# Nanobody design against a general stress protein FMN-binding split barrel domain

An asparagine in a helical stretch of the target sits among the CDR1 and CDR2 residues of the starting nanobody (VHH). The target is a general stress protein FMN-binding split barrel domain-containing protein from leotiomyceta, and the site also takes in neighboring strands and loops. No experiment stands behind the structures or binding outcomes here; all are predictions.

Target sequence: MPEKVLDPTQDPSVTKQYDTQTSPEEKFQDFYTIADNLGVCMLGTHRPNIGPVARSMAIAKRSGPDFLFLANTHSQKFRDLEASPQAQVIFQDSKTQDWISVSGEATTMSTSDPRIQEIWTKGVSAWFGDVGDGVHDGGPRDPRMGLIVVKSRYVSYWKHETGVLGFMKEVGAASLTGTVAKTGCLREMHESEIQSARQRDSALTS

Starting nanobody: QVQLVESGGGLVQAEGSLRLSCLVSGDTSGMRSLGWYRQAPGKQREFVARITRRGSTYYADSVRGRFTISKDNSKKTLYLQMGSLQPEDTAVYYCRLDSLGKYWGQGTQVTVSS

Predicted complex (target, then binder):
């Protein structure tokens, strides 16, 4: 017998978690707040013949909905992005249980990009090391220094809203009424609204 | 349980300055940000300024350059330094904690006379 398929728009486990009431402006401000409270992400790239791979990366700068990284141009992640520009930036906050998934398109630039000197900080040199030749010192003009810009095309994130007592109340009410528990909200931003936010909020990306 | 208590409101002349304080007590683990909102009579509550756990600040366009948000973690106090005040800034100002719950203070009145 063919299996009955529930229309996803009628499934409360799908629809209740999505936030339909918060303004687009507030959704972006919450996204920025969650990201700005976290200085490290997982950067996802596509590696030929392997598929999706990821590593921890410090965020050099957030520019509106977009993220800038400094990396060694000889690194595998930099070469992955030269070959395939699809990228993912993921945050997870263990203090709040919030998470962010950014899907976007990466552009890689060499040491000549002026944004490198604008966003470079002393802490960056620790990732490159100083080889002692007066050139490869991890500074903003180090020939190994490259810029990765991930321009967001799609963002989904979870804003957790329930402490222990609120969680127990929500689960209890859901059990009594046969409904789905709500412990936070899932928010999505799509490319057109992200482009509007970029125009409004970005200093380093367009 | 979390409590937010605002102080520092009052009557001030246009172009004057005022400093609001908000004392935060209770469990603030899971905090994302502290902020100020305001509500003028007959209007909806509007965002004024926010400071994140790590110190990033955000301002409404109408107050940028005139107001400064800050916090003192050792005193568990949020501040709003308001300068170049105009009659349009007259409102009740509310402290807000965005955490694993949303918490509001009782509000403090700011009145700017022309």
């Amino acid at each position: 017998m063919p299996e009955k398929v529930l229309d996803p728009t009628q499934d409360p486990s799908v629809t209740k978690q999505y936030d339909t009431q918060t303004s687009p402006e507030e959704k972006f401000q919450d996204f920025y707040t969650i990201a700005d409270n976290l200085g490290v992400c997982m950067l996802g790239t596509h590696r030929p013949n392997i598929g999706p791979v990821a590593r921890s990366m410090a965020i050099a700068k957030r520019s509106g909905p977009d993220f800038l990284f400094l990396a060694n141009t000889h690194s595998q992640k930099f070469r992955d992005l030269e070959a395939s520009p699809q990228a993912q930036v993921i945050f997870q906050d263990s203090k709040t249980q919030d998470w962010i998934s950014v899907s976007g398109e990466a552009t890689t630039m060499s040491t000549s990009d002026p944004r490198i000197q604008e966003i470079w900080t002393k802490g960056v040199s620790a990732w490159f090391g100083d080889v002692g030749d007066g050139v490869h010192d991890g500074g903003p003009r180090d020939p190994r220094m490259g810029l990765i810009v991930v321009k967001s095309r799609y963002v989904s994130y979870w804003k957790h809203e329930t402490g222990v007592l609120g969680f127990m109340k929500e689960v209890g009410a859901a059990s009594l009424t046969g409904t789905v528990a709500k412990t936070g909200c899932l928010r999505e931003m799509h490319e057109s609204e992200i482009q509007s936010a970029r125009q409004r909020d970005s200093a380093l990306t367009s | 349980q979390v409590q937010l208590v605002e102080s520092g409101g009052g009557l001030v002349q246009a172009e004057g300055s005022l400093r609001l304080s908000c004392l935060v007590s209770g469990d603030t683990s899971g905090m994302r940000s502290l902020g100020w909102y305001r509500q003028a009579p007959g209007k909806q509550r509007e965002f004024v300024a926010r400071i994140t756990r790590r110190g990033s600040t955000y301002y409404a366009d109408s107050v940028r350059g005139r107001f400064t948000i800050s916090k003192d973690n050792s005193k568990k106090t949020l501040y709003l330094q308001m300068g170049s005040l105009q009659p349009e800034d007259t409102a009740v100002y509310y402290c807000r904690l965005d955490s694993l719950g949303k918490y509001w203070g009782q509000g403090t009145q700011v009145t700017v006379s022309s």

Numbering runs sequentially along each chain and follows no antibody scheme. Every mutation is in the nanobody, and each variant is built on and compared with the current lead, initially the starting design.

## R54->I + D98->H

The R54->I + D98->H variant is predicted to associate far less readily than the current lead. In the lead, CDR2 residue R54 rests against target N37 and hydrogen-bonds to it through its backbone, while CDR3 residue D98 forms a salt bridge with target K159. Histidine gives up that negative charge and isoleucine branches close to the backbone. The variant has no reliable pose, and either change could be responsible.

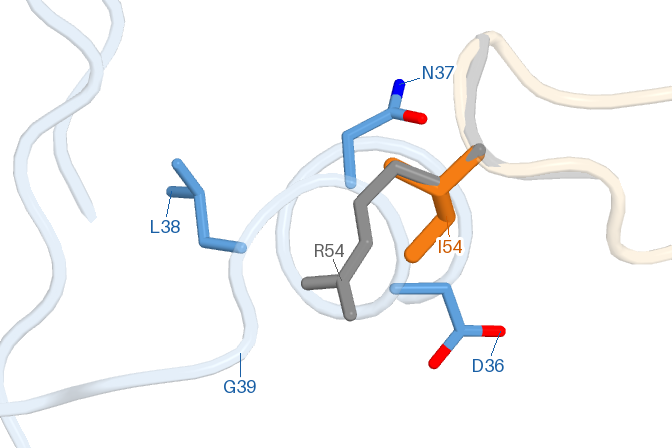
R54->I overlaid on the lead's pose near target D36, N37, L38 and G39, with the old side chain gray, the new one orange and target residues blue. Here and below, any dashes link polar atoms that lie close in one sampled model; some don't hold up in repeat predictions, and the text doesn't count them.

## R32->G + D98->Y

Versus the current lead, R32->G + D98->Y is expected to bind far worse. Nanobody R32, in CDR1, lies along target T96 and K159, pairs with target D98 and hydrogen-bonds to the backbone of target H160. Glycine has no side chain to do this, and tyrosine cannot keep the nanobody's salt bridge to target K159. Losing both charge pairs may explain why no convincing complex forms.

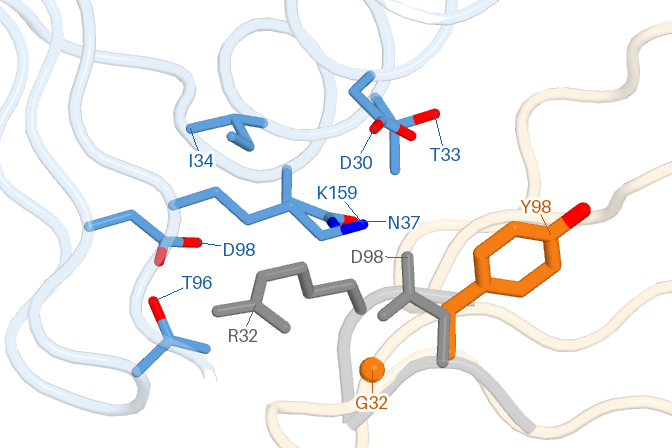
R32->G + D98->Y overlaid on the lead's pose, with target D30, N37, T96, D98 and K159.

## R32->T + R53->Y

With R32->T + R53->Y, predicted affinity falls steeply. Nanobody R53, in CDR2, hydrogen-bonds with target N37 and forms a salt bridge with target D93. Both replacements are neutral, so target D93 and D98 would lose these partners together, a plausible reason for the uncertain pose.

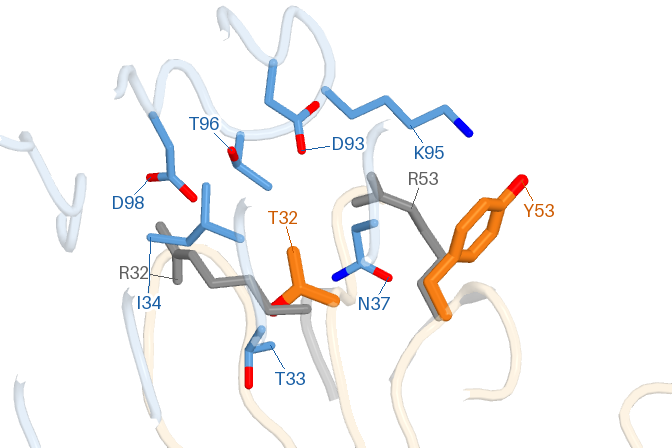
R32->T + R53->Y overlaid on the lead's pose, with target N37, D93, K95, T96 and D98.

## G101->I

Relative to the current lead, G101->I seems in the model to strongly disfavor complex formation. Nanobody G101, in CDR3, only grazes target E161, so its contacts do not explain the loss of a dependable pose. The loop may need glycine's backbone freedom, or may lack room for a branched side chain.

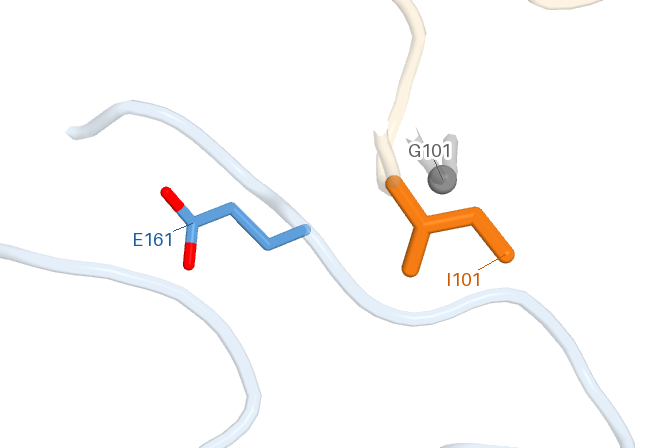
G101->I overlaid on the lead's pose beside target E161.

## R53->L + R54->T

The R53->L + R54->T variant is computed to associate much less readily than the lead. These adjacent CDR2 arginines both hold target N37, and the first also reaches target D93. The replacements could in principle keep the backbone hydrogen bonds but cannot supply the charge or reach. No trustworthy pose emerges to separate their effects.

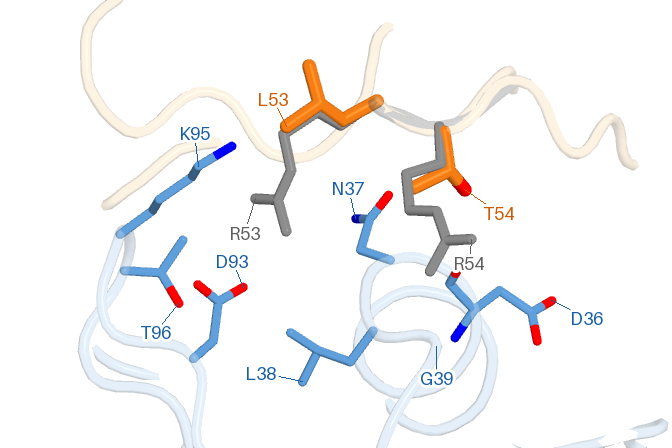
R53->L + R54->T overlaid on the lead's pose, with target D36, N37, L38, D93 and K95.

## R53->P + L100->I

R53->P + L100->I is predicted to bind far worse than the lead. Proline removes the bridge to target D93 and has no backbone NH to donate. In CDR3, L100 leans on target T96 and shares a backbone hydrogen bond with target G163, which isoleucine's different branching might disturb. Without a settled pose, neither explanation is confirmed.

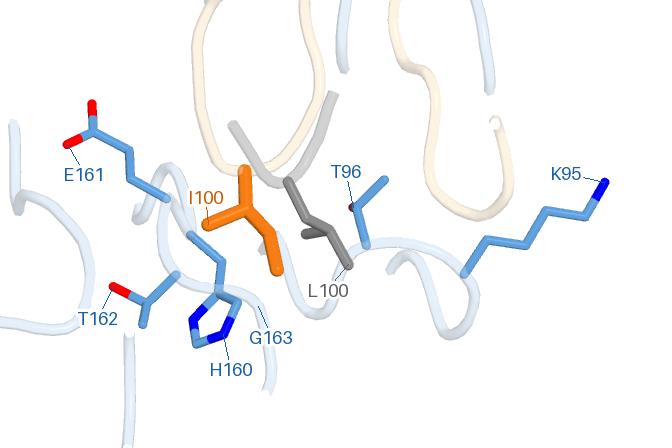
L100->I overlaid on the lead's pose, with target T96, H160, E161, T162 and G163.

## R32->L + Y58->N

Where R32->L + Y58->N is made, modelled affinity drops sharply. Leucine keeps some of arginine's hydrocarbon bulk but cannot pair with target D98. In CDR2, Y58 hydrogen-bonds to target D36, and asparagine is much shorter and has no ring. Both losses could contribute, and the variant cannot be placed with confidence.

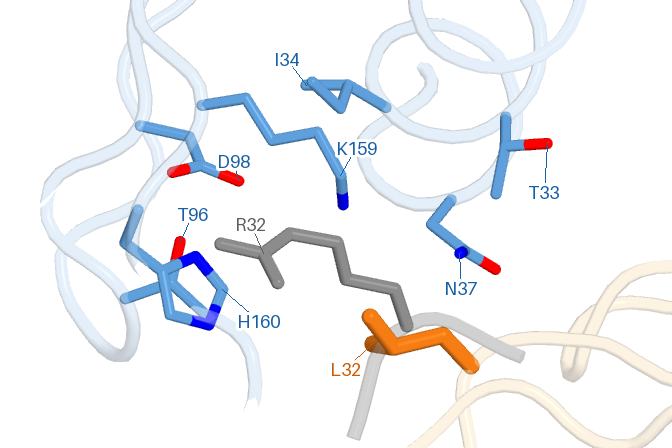
R32->L with target N37, T96, D98, K159 and H160.

## G30->Y + L100->Y

Relative to the current lead, G30->Y + L100->Y is predicted to favor complex formation. Nanobody Y100 gives up leucine's backbone bond to target G163, but hydrogen-bonds to the backbone of target T96 and spreads across target T96, H160, E161, T162 and G163. A broad ring with a polar tip appears well suited to this loop surface. In CDR1, Y30 only brushes target K95 and T96, as glycine did.

Nearby, nanobody G101 gains a backbone hydrogen bond to target E161 and nanobody K102 a salt bridge to target E26, while nanobody R32 loses its packing against target T96. The contacts point toward Y100, but neither tyrosine is tested alone against its original residue. Both are carried forward in the new lead.

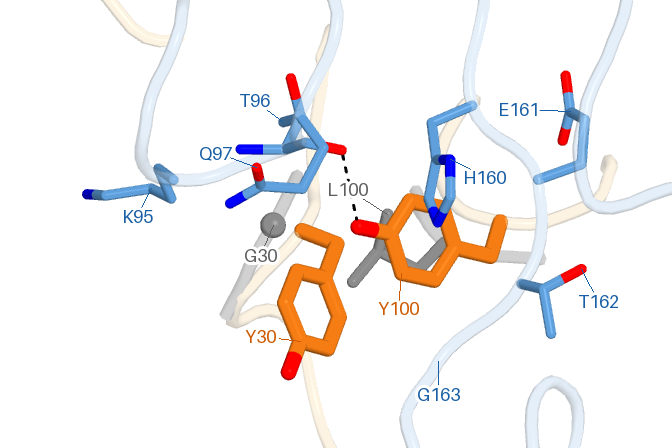
G30->Y + L100->Y with target K95, T96, H160, E161, T162 and G163.

## G101->V

The G101->V variant is expected to associate far less readily than the current lead. Nanobody G101 now bonds to target E161 through its backbone. Valine, like isoleucine before it, leaves no credible pose, suggesting that branching here crowds the loop or changes its shape.

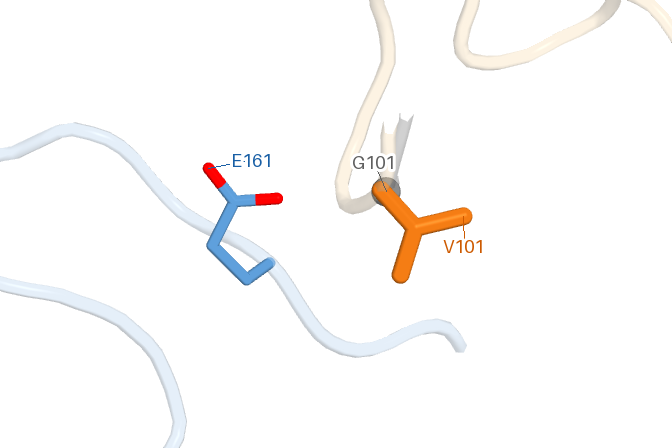
G101->V overlaid on the lead's pose beside target E161.

## S33->L

Versus the lead, S33->L is computed to bind much worse. Nanobody S33, in CDR1, makes only glancing contact with target T33, too little to explain why the pose becomes unreliable. Leucine may be too large for this spot, or may displace the neighboring nanobody R32.

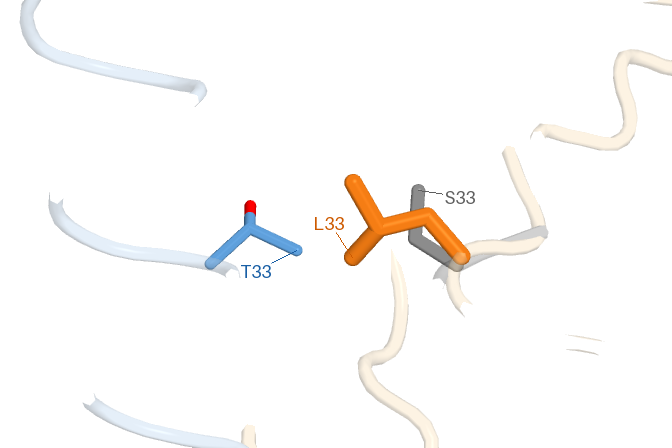
S33->L overlaid on the lead's pose beside target T33.

## R32->S + Y100->P

With R32->S + Y100->P, predicted affinity plunges. Serine cannot make the salt bridge to target D98. Proline removes the ring covering target H160 through G163 and constrains CDR3. Either could account for the lack of a well-defined complex.

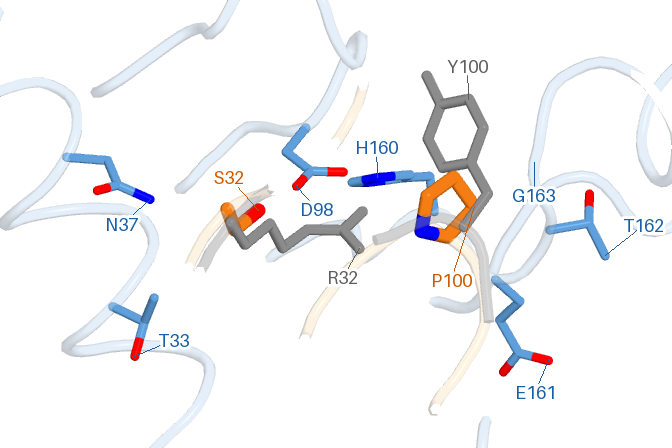
R32->S + Y100->P with target N37, D98, H160, E161, T162 and G163.

## Y30->Q

Y30->Q appears in the model to disfavor complex formation relative to the lead. Glutamine adds a hydrogen bond to the backbone of target K95, which tyrosine hardly reached, and nanobody R50 gains packing against target Q29. However, the bond from nanobody G101 to target E161 disappears. Tyrosine may help indirectly by supporting the overall pose; a new local hydrogen bond does not guarantee a better design.

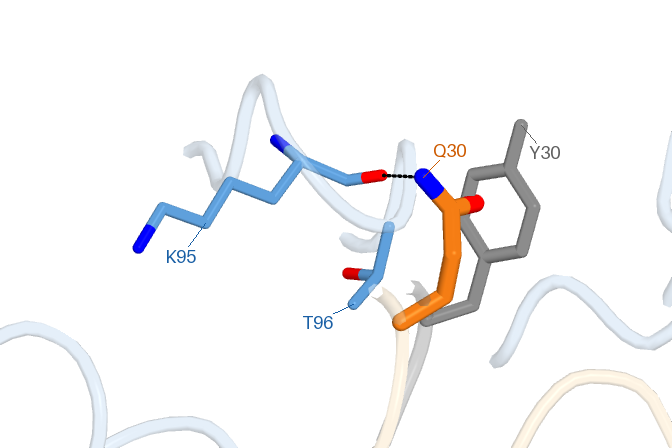
Y30->Q with target K95 and T96.

## R32->K

The R32->K variant is predicted to associate far less readily than the lead, and its pose is unresolved. Lysine preserves the positive charge, so charge alone is evidently insufficient in the model. Arginine's longer, flat guanidinium-tipped side chain can probably engage target D98 and the H160 backbone together while lying along K159. This fits every earlier replacement of nanobody R32, and here the position is tested alone.

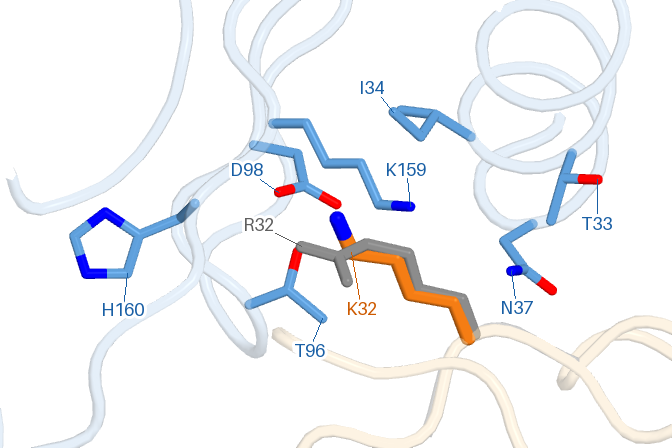
R32->K overlaid on the lead's pose, with target N37, T96, D98, K159 and H160.

## S29->Q + S56->H

Versus the current lead, S29->Q + S56->H is expected to bind about equally well. In CDR1, glutamine just reaches target K95, where serine had no steady contact. In CDR2, histidine keeps serine's packing against target D36 and adds a hydrogen bond to its backbone. These additions bring no clear gain and are not carried forward.

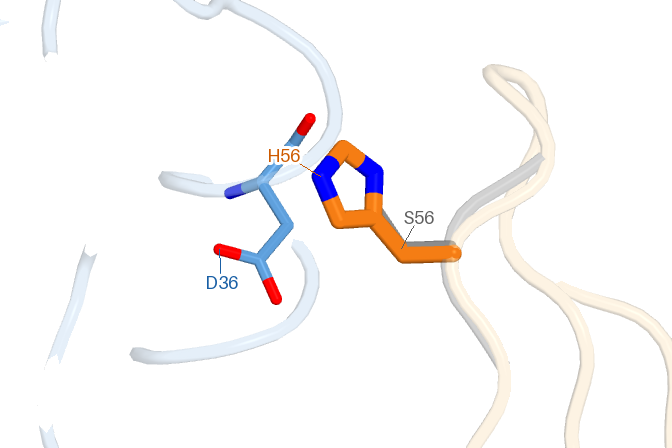
S56->H beside target D36.

## R32->T + R53->P

Where R32->T + R53->P is made, computed affinity falls a long way. The pair removes the salt bridges to target D98 and D93, along with the packing of nanobody R53 against target N37 and K95. No firm pose remains. Since even lysine cannot stand in for nanobody R32, this result says little about position 53 itself.

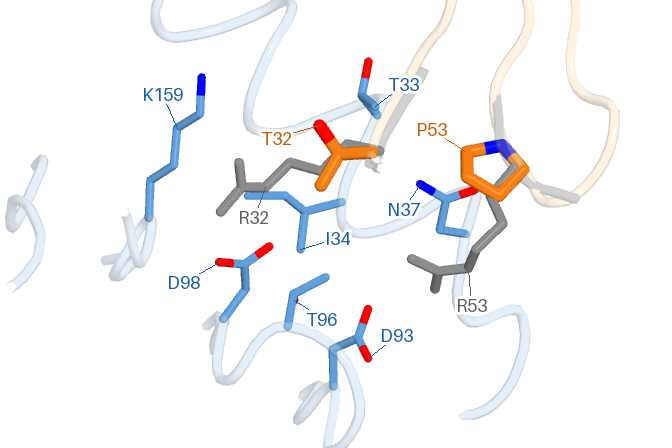
R32->T + R53->P overlaid on the lead's pose, with target N37, D93, T96, D98 and K159.

## S56->N

S56->N is predicted to leave complex formation essentially unaffected. Asparagine sits against target D36 as serine does. Together with the histidine variant, this suggests the position accepts polar side chains of several sizes. The lead keeps serine.

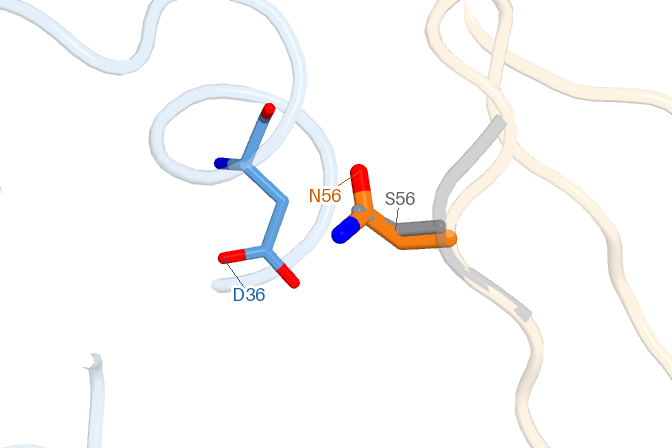
S56->N beside target D36.

## Y58->F

The Y58->F variant is predicted to associate more readily than the current lead. Removing the hydroxyl costs hydrogen bonds to target D36 and the backbone of target Y32, but the ring still rests on target Y32. Nanobody Y30 now packs against target K95, framework residue F47 meets target Q29, and nanobody R50 shifts its hydrogen bond from the side chain of target Q29 to its backbone.

Losing the hydroxyl may let the nanobody settle more closely against the helix. The earlier asparagine removed the ring as well, though its effect cannot be separated from R32->L. F58 is carried forward.

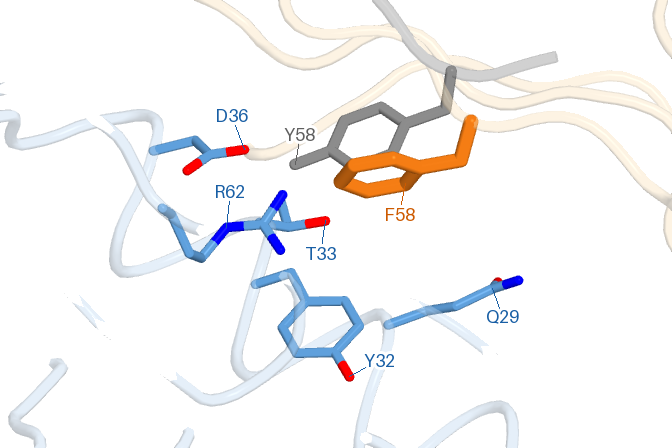
Y58->F with target Q29, Y32, T33, D36 and R62.

## The resulting design

The best design overall carries G30->Y + L100->Y + Y58->F. It is predicted to bind far better than the starting nanobody, with a confidently modelled interface.

Final nanobody: QVQLVESGGGLVQAEGSLRLSCLVSGDTSYMRSLGWYRQAPGKQREFVARITRRGSTFYADSVRGRFTISKDNSKKTLYLQMGSLQPEDTAVYYCRLDSYGKYWGQGTQVTVSS

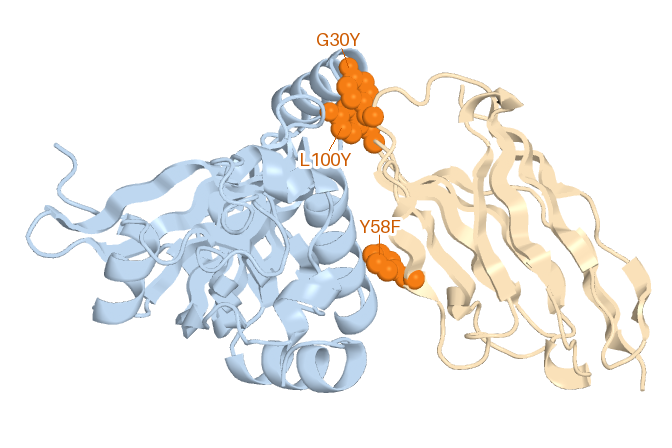
The whole final complex, with the target pale blue, the nanobody pale orange and side chains that differ from the start as orange spheres.

## What this target wants from a binder

The predictions favor a polar core around target N37, held by nanobody R32, T52, R53 and R54. Arginine at 32 is the best-supported requirement, linking target D98, K159 and H160. Nanobody R53 pairs with target D93 and nanobody D98 with target K159; these and R54 look worth keeping, though none is mutated alone. Nanobody R50 pairs with target D30, and nanobody R96 and K102 with target E26, but these positions are untested.

Around that core, the models prefer aromatic side chains on the nanobody: tyrosine at 100 across target T96 and H160 through G163, phenylalanine at 58 against target Y32, and tyrosine over glutamine at 30 beside target K95. Nanobody positions 29 and 56 appear tolerant of the polar replacements tried.

The predictions argue against replacing nanobody R32, even with lysine, and against putting branched hydrophobic side chains at G101 or S33, where small residues seem to matter despite their light contact with the target.